Substitutions in a minibinder against a GTP cyclohydrolase I domain-containing protein

Target sequence: MKNKVDIISIDFKVSGTRIFIPFKAVCSVTDKEFSGEVVVEYIPKNKAVEYVDMERVVNEIASGKTTAEKLANNIYLTVKRSIIPKYLKVTIDVKHSKAHRPVQVWIESN

Starting binder sequence: NRKLERLRYYRRNSEVFREYFRHLYGDEISKYMGQGLSQDEAEEKAFEKIVPGYTQEDMEIVIDFVEEN

Predicted structure:
């Protein structure tokens, strides 16, 4: 199953996880590179993402032509279905782009 | 709950859903099998214990995943 993240069961309290993953992508609108950092933040219920595999999956999602908004959405949905967390926020921190000034795009669970 | 009934249908009729569910809840399924339930009985019990508590957003995300695959 593509874009499925390996998971670890946890049977103890973890109040939060924040994962910082460098990314590089090509904008589907401008055909120009943009790069920065993906920040995945969640409060687990009883499952956590395996960190090395999370990085792999982020890079797979970023490898196609995309936008920061689509990248955020695809990563958000992937993590949501993989661990069903209590809370999830995915931020795309675009630090470098030839097309525009730096921006941040995020999707946050209710 | 329309989304929950859709997921119940997929639990019975979709191998994509069953593989997804086993991957996510393998530990819970194994616990029930250790209590004497068959694999199918354990999967059903885990489903009914866990999935009704999902938010509507969580249910929709899983439904969309199953329908896309």
């Amino acid at each position: 199953m593509k874009n499925k993240v390996d998971i670890i069961s946890i049977d103890f309290k973890v109040s939060g996880t924040r994962i910082f993953i460098p990314f590089k992508a090509v904008c589907s609108v401008t055909d120009k590179e943009f790069s920065g950092e993906v920040v995945v933040e969640y409060i687990p219920k009883n499952k956590a993402v395996e960190y090395v595999d999370m990085e792999r999956v982020v890079n797979e999602i970023a490898s196609g032509k995309t936008t920061a908004e689509k990248l955020a959405n695809n990563i958000y949905l992937t993590v949501k279905r993989s661990i069903i967390p209590k809370y999830l926020k995915v931020t795309i921190d675009v630090k470098h782009s030839k097309a525009h000034r730096p921006v941040q795009v995020w999707i946050e669970s209710n | 709950n329309r989304k929950l009934e859709r997921l119940r249908y997929y639990r019975r009729n979709s191998e994509v859903f069953r593989e997804y569910f086993r991957h996510l809840y393998g530990d819970e399924i194994s616990k029930y099998m250790g209590q004497g339930l068959s694999q199918d009985e354990a999967e059903e019990k885990a489903f009914e214990k866990i999935v009704p508590g999902y938010t509507q957003e969580d249910m929709e995300i899983v439904i969309d995943f199953v329908e896309e695959n």

All structures and outcomes here are computed predictions of how well the two proteins fit together, and none has been checked by experiment.

1. Problem: What do Y20->W and L24->K, both in binder helix 2, do to the starting design? Solution: They make the modelled interaction weaker. Originally, binder Y20 lies against target R81 and hydrogen-bonds to its backbone, while binder L24 meets target K47 through packing and a backbone hydrogen bond. The candidate cannot be placed reliably. Tryptophan lacks tyrosine's hydroxyl and lysine may repel K47, but their effects are not separated.

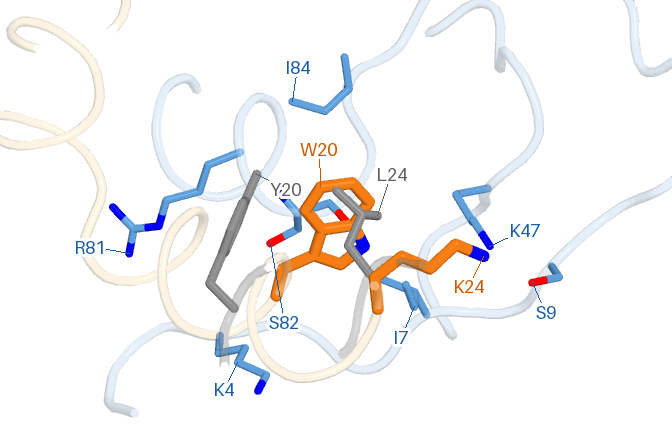
Y20->W and L24->K overlaid on the earlier pose near target K47 and R81, with old side chains gray, new ones orange and target residues blue. Each close-up shows one of several predicted models, with close polar atoms joined by dashes; the description keeps to bonds found in a majority of the models.

2. Problem: How does the starting binder respond to Y54->V in a loop and D58->L in helix 4? Solution: The modelled interaction gets weaker. Both original residues touch target I84, and D58 forms a salt bridge with target K80. Valine has less reach and leucine has no charge, so either could be responsible; the candidate's position is too uncertain to tell.

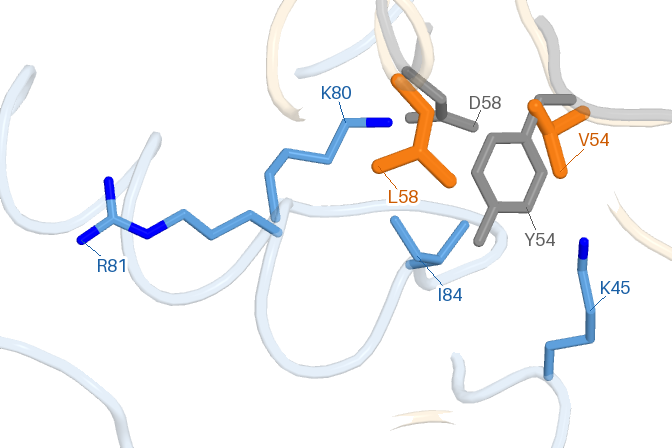
Y54->V and D58->L overlaid on the earlier pose near target K80 and I84.

3. Problem: What follows from binder D58->Q alone? Solution: A weaker modelled interaction, with no dependable bound arrangement. Glutamine is still polar but cannot form the salt bridge to target K80, which suggests that the negative charge matters.

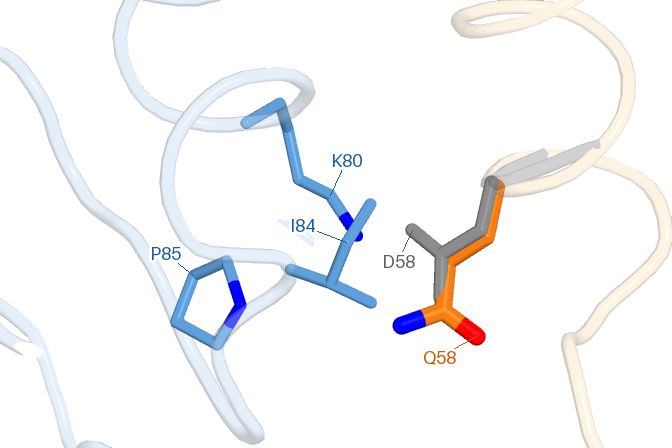
D58->Q overlaid on the earlier pose near target K80, I84 and P85.

4. Problem: What if the binder takes L24->A in helix 2 and E57->S in helix 4? Solution: The modelled interaction weakens. The shorter side chains might give up L24's packing against target K47 and E57's hydrogen bond to target Y76, although no trustworthy complex is available to show this.

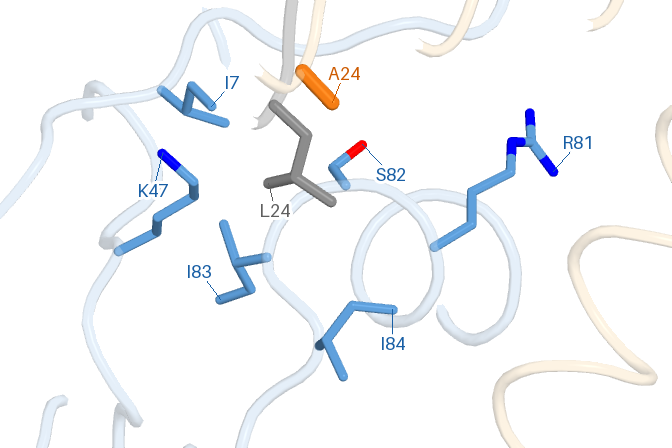
L24->A with target I7, K47 and I84.

5. Problem: How do binder L24->F and F65->L, in helices 2 and 4, fare together? Solution: This candidate's modelled interaction is weaker, and its placement is unclear. Before the change, L24 rests against target K47, and F65 against target M1 and R81. Both positions stay hydrophobic, so shape probably matters at one or both.

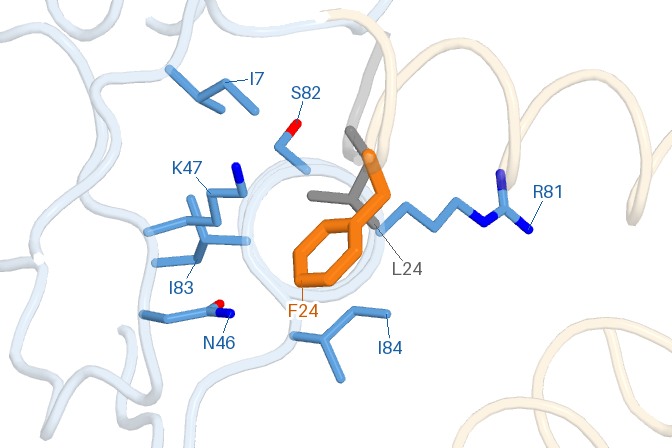
L24->F with target I7, N46, K47 and I84.

6. Problem: What happens when binder Y20->F accompanies D58->L? Solution: The modelled interaction gets weaker. Phenylalanine lacks the hydroxyl that can bond to the backbone of target R81, and leucine cannot pair with target K80. Either loss could explain why the model finds no convincing fit.

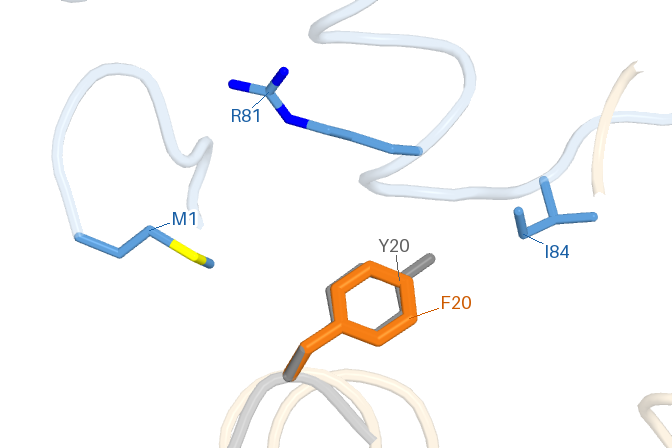
Y20->F overlaid on the earlier pose near target M1, R81 and I84.

7. Problem: What does Y54->W do in the binder's loop? Solution: It strengthens the modelled interaction, and this candidate becomes the best design so far. Like the tyrosine, W54 lies against target I84, and its larger ring may cover that hydrophobic side chain better. Elsewhere, binder H23 gains a hydrogen bond to the backbone of target V5, while binder I61 loses touch with target R81.

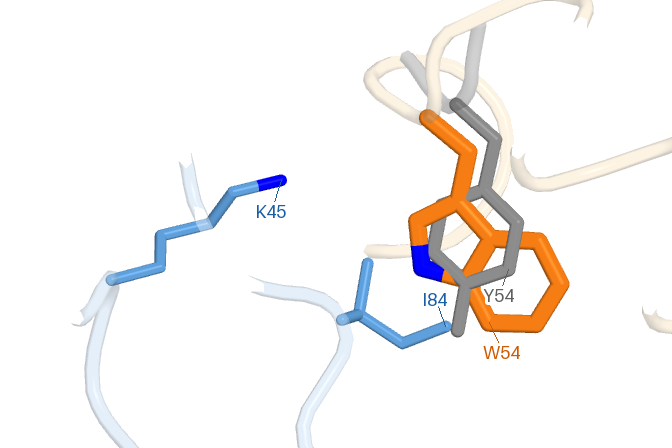
Y54->W with target K45 and I84.

8. Problem: With W54 in place, what comes of F65->W in binder helix 4? Solution: The modelled interaction gets stronger, so W65 is carried forward too. Old and new rings both contact target M1 and R81. With the partners unchanged, the gain plausibly comes from a broader aromatic face against the arginine.

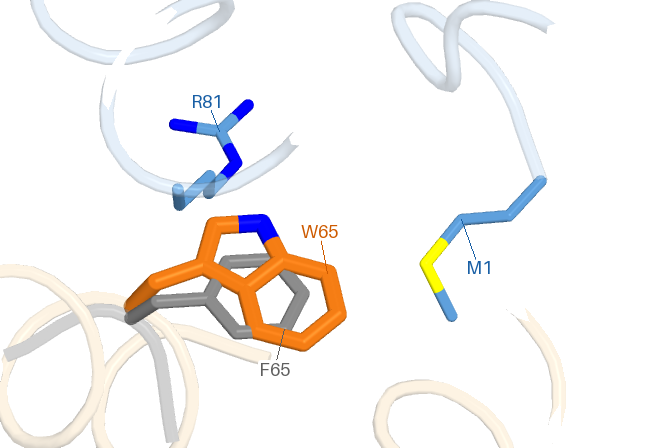
F65->W with target M1 and R81.

9. Problem: How do H23->E and E28->Y in binder helix 2 affect the best design so far? Solution: The modelled interaction becomes much weaker. Beforehand, H23 touches target K4 and bonds to the backbone of target V5, while E28 hydrogen-bonds to target N46 and forms a salt bridge with target K47. Tyrosine cannot keep that bridge, but the candidate has no reliable placement and either substitution may contribute.

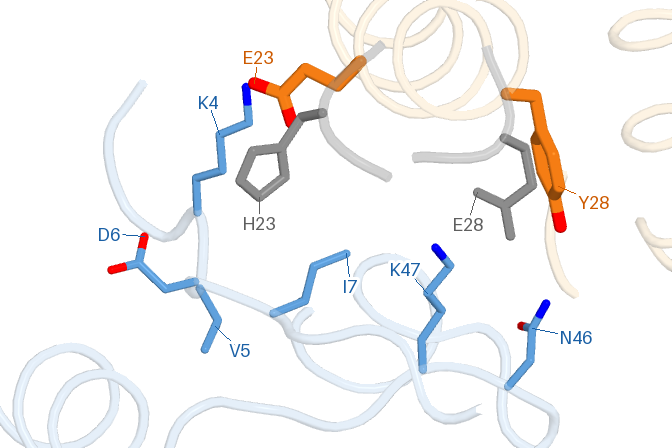
H23->E and E28->Y overlaid on the earlier pose near target K4, V5, N46 and K47.

10. Problem: What is the effect of I61->E in binder helix 4? Solution: A much weaker modelled interaction, with the binder's position left unresolved. Isoleucine nestles against target L77 and K80. Despite the nearby lysine, a carboxylate is probably costly to bury against leucine and the hydrocarbon part of that lysine.

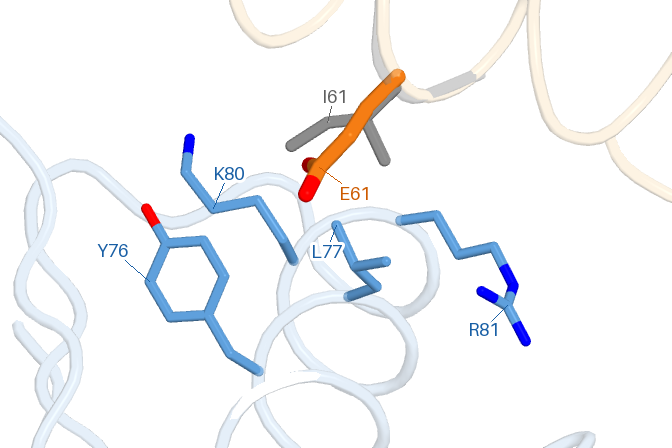
I61->E overlaid on the earlier pose near target Y76, L77, K80 and R81.

11. Problem: What about I61->V at the same binder position? Solution: The modelled interaction stays about the same, and I61 is retained. Valine, also hydrophobic and beta-branched, keeps the packing against target L77 and K80. Binder E57 gains contact with K80 and binder D58 gains a salt bridge to target K45, without a clear net benefit.

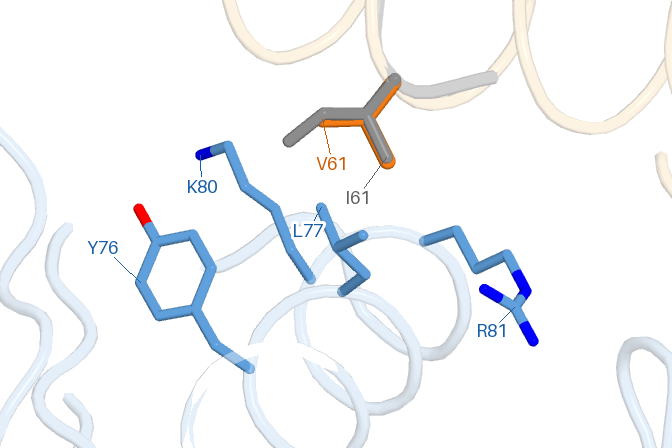
I61->V with target Y76, L77, K80 and R81.

12. Problem: What results from R2->P in binder helix 1 and I50->T in helix 3? Solution: The modelled interaction grows stronger, and both substitutions join the best design so far. Neither position has lasting contact with the target before or after. Elsewhere, binder D27 now packs against target S9 and binder V62 against target R81, while binder L24 stops packing against target K47. The helices may settle differently, but neither substitution can be credited alone.

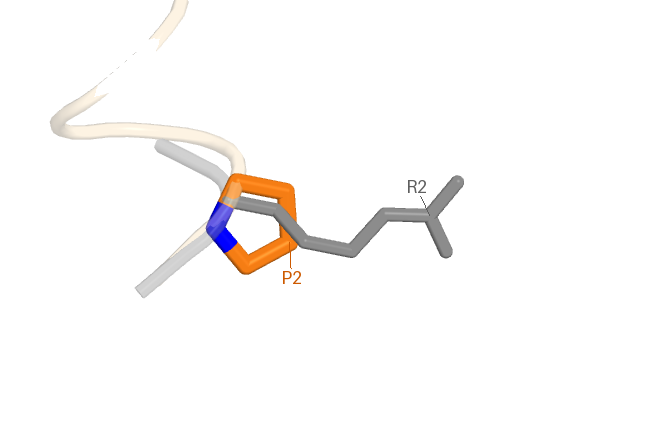
R2->P, with no target residue near enough to draw.

13. Problem: How does the binder fare with E28->I in helix 2 and D58->Q in helix 4? Solution: Its modelled interaction is much weaker. I28 gives up the links to target N46 and K47. Q58 still touches target I84 but trades the salt bridge with target K80 for packing and a bond to its backbone. New contacts, including a bridge from binder D27 to K47, apparently cannot make up for the losses.

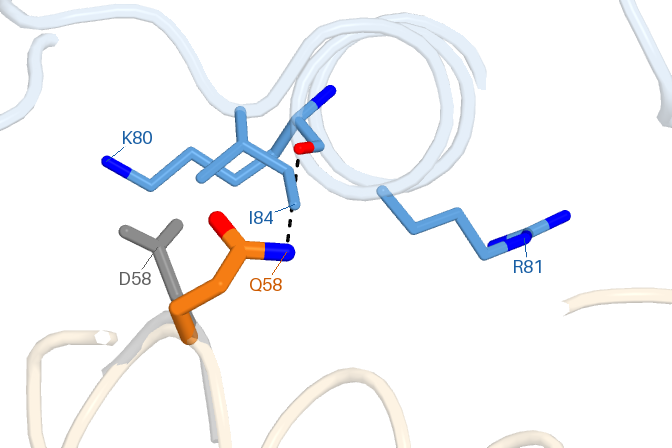
D58->Q with target K80, R81 and I84.

14. Problem: What does binder I61->L do? Solution: It weakens the modelled interaction greatly. Leucine keeps contact with target L77 and K80 and also reaches target R81, but binder V62 loses R81 and binder E57 loses its hydrogen bond to target Y76. Since valine is tolerated, the position seems to favor beta-branching as well as hydrophobicity.

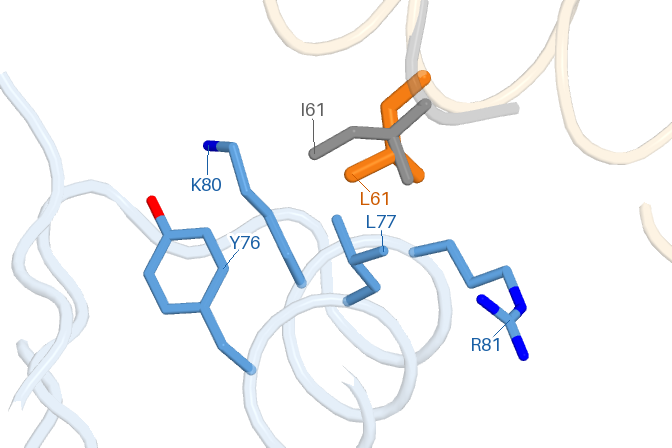
I61->L with target Y76, L77, K80 and R81.

15. Problem: What happens with binder E28->Y on its own? Solution: The modelled interaction gets much weaker. Tyrosine preserves a hydrogen bond to target N46 but loses the salt bridge to target K47, which pairs with binder D27 instead. This suggests that position 28 needs its own negative charge, consistent with the isoleucine candidate.

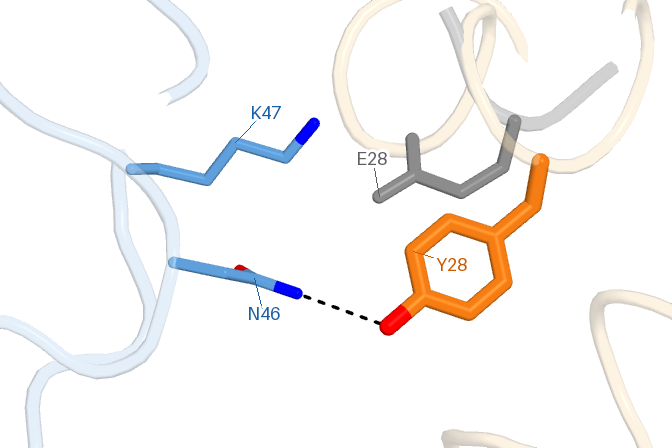
E28->Y with target N46 and K47.

16. Problem: How does N1->D at the binder's amino terminus compare with the best design so far? Solution: The modelled interaction is essentially unchanged, and N1 stays. Neither residue engages the target consistently. Binder D27 stops packing against target S9, so that packing alone appears to matter little.

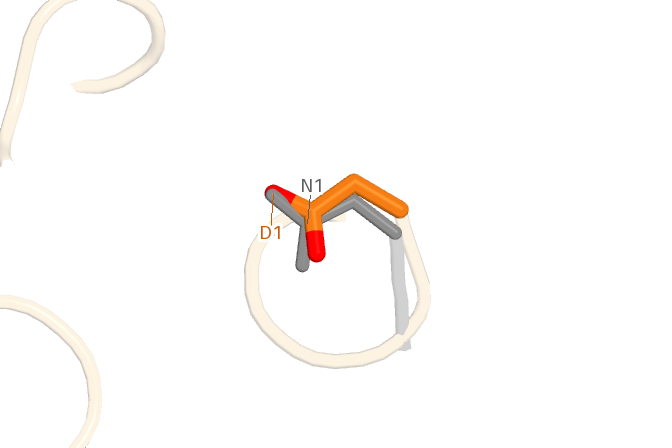
N1->D, with no target residue near enough to draw.

17. Problem: What does D58->Q alone do in a binder carrying P2, T50, W54 and W65? Solution: The modelled interaction turns much weaker. Q58 touches target K80 and I84 and bonds to the K80 backbone, but the salt bridge is gone. Binder V62 also leaves target R81, as in candidates 13 to 15. Lost charge is a likely cause, and would explain candidate 3 as well.

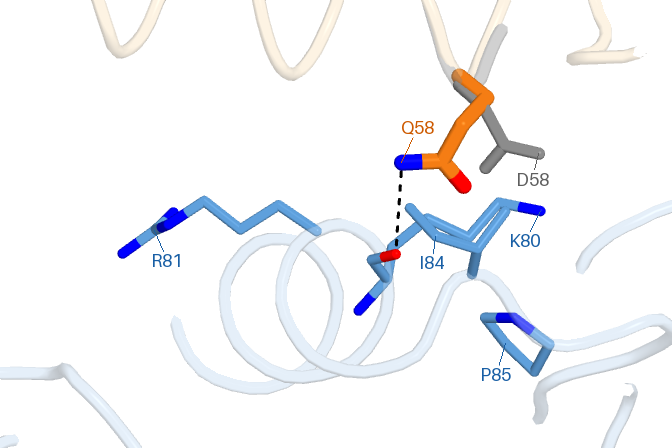
D58->Q with target K80, R81, I84 and P85.

18. Problem: What comes of D27->A in binder helix 2? Solution: The modelled interaction weakens, and D27 is kept. Aspartate hydrogen-bonds to target S9 and packs against it, whereas alanine only grazes target S9 and K47. Given candidate 16, the hydrogen bond is probably the greater loss.

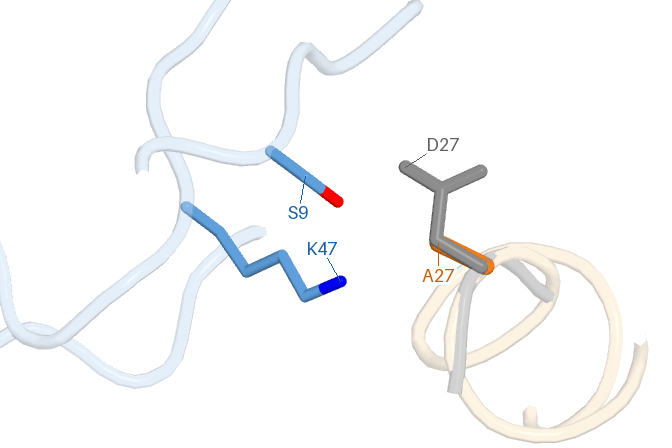
D27->A with target S9 and K47.

The best design overall is candidate 12, which carries R2->P, I50->T, Y54->W and F65->W. Its modelled interaction is much stronger than the starting design's, and its interface is predicted with confidence.

Final binder sequence: NPKLERLRYYRRNSEVFREYFRHLYGDEISKYMGQGLSQDEAEEKAFEKTVPGWTQEDMEIVIDWVEEN

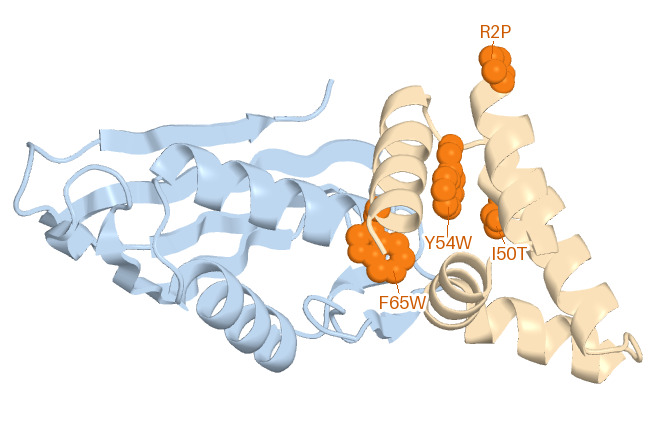
The whole final complex, with the target pale blue, the binder pale orange and the side chains that differ from the start as orange spheres.

Against this target, the predictions favor acidic residues facing its lysines: binder E28 for target K47, and binder D58 for target K80. Neutral replacements weaken the modelled interaction even when they still form hydrogen bonds. Tryptophan is favored at binder positions 54 and 65, against target I84 and R81 respectively. Binder position 61, against target L77 and K80, does best with isoleucine or valine, and leucine and glutamate are to be avoided there.

The predictions also favor keeping binder D27 as a hydrogen-bonding partner for target S9. In the final model, binder Y20 and V62 meet target R81, binder H23 meets target K4 and V5, binder L24 and Y25 meet target K47, and binder E57 links to target Y76 and K80. None of these supporting residues is varied alone, so their individual needs are less certain. Binder P2 and T50 are favored as a pair, apparently through an indirect effect on the interface.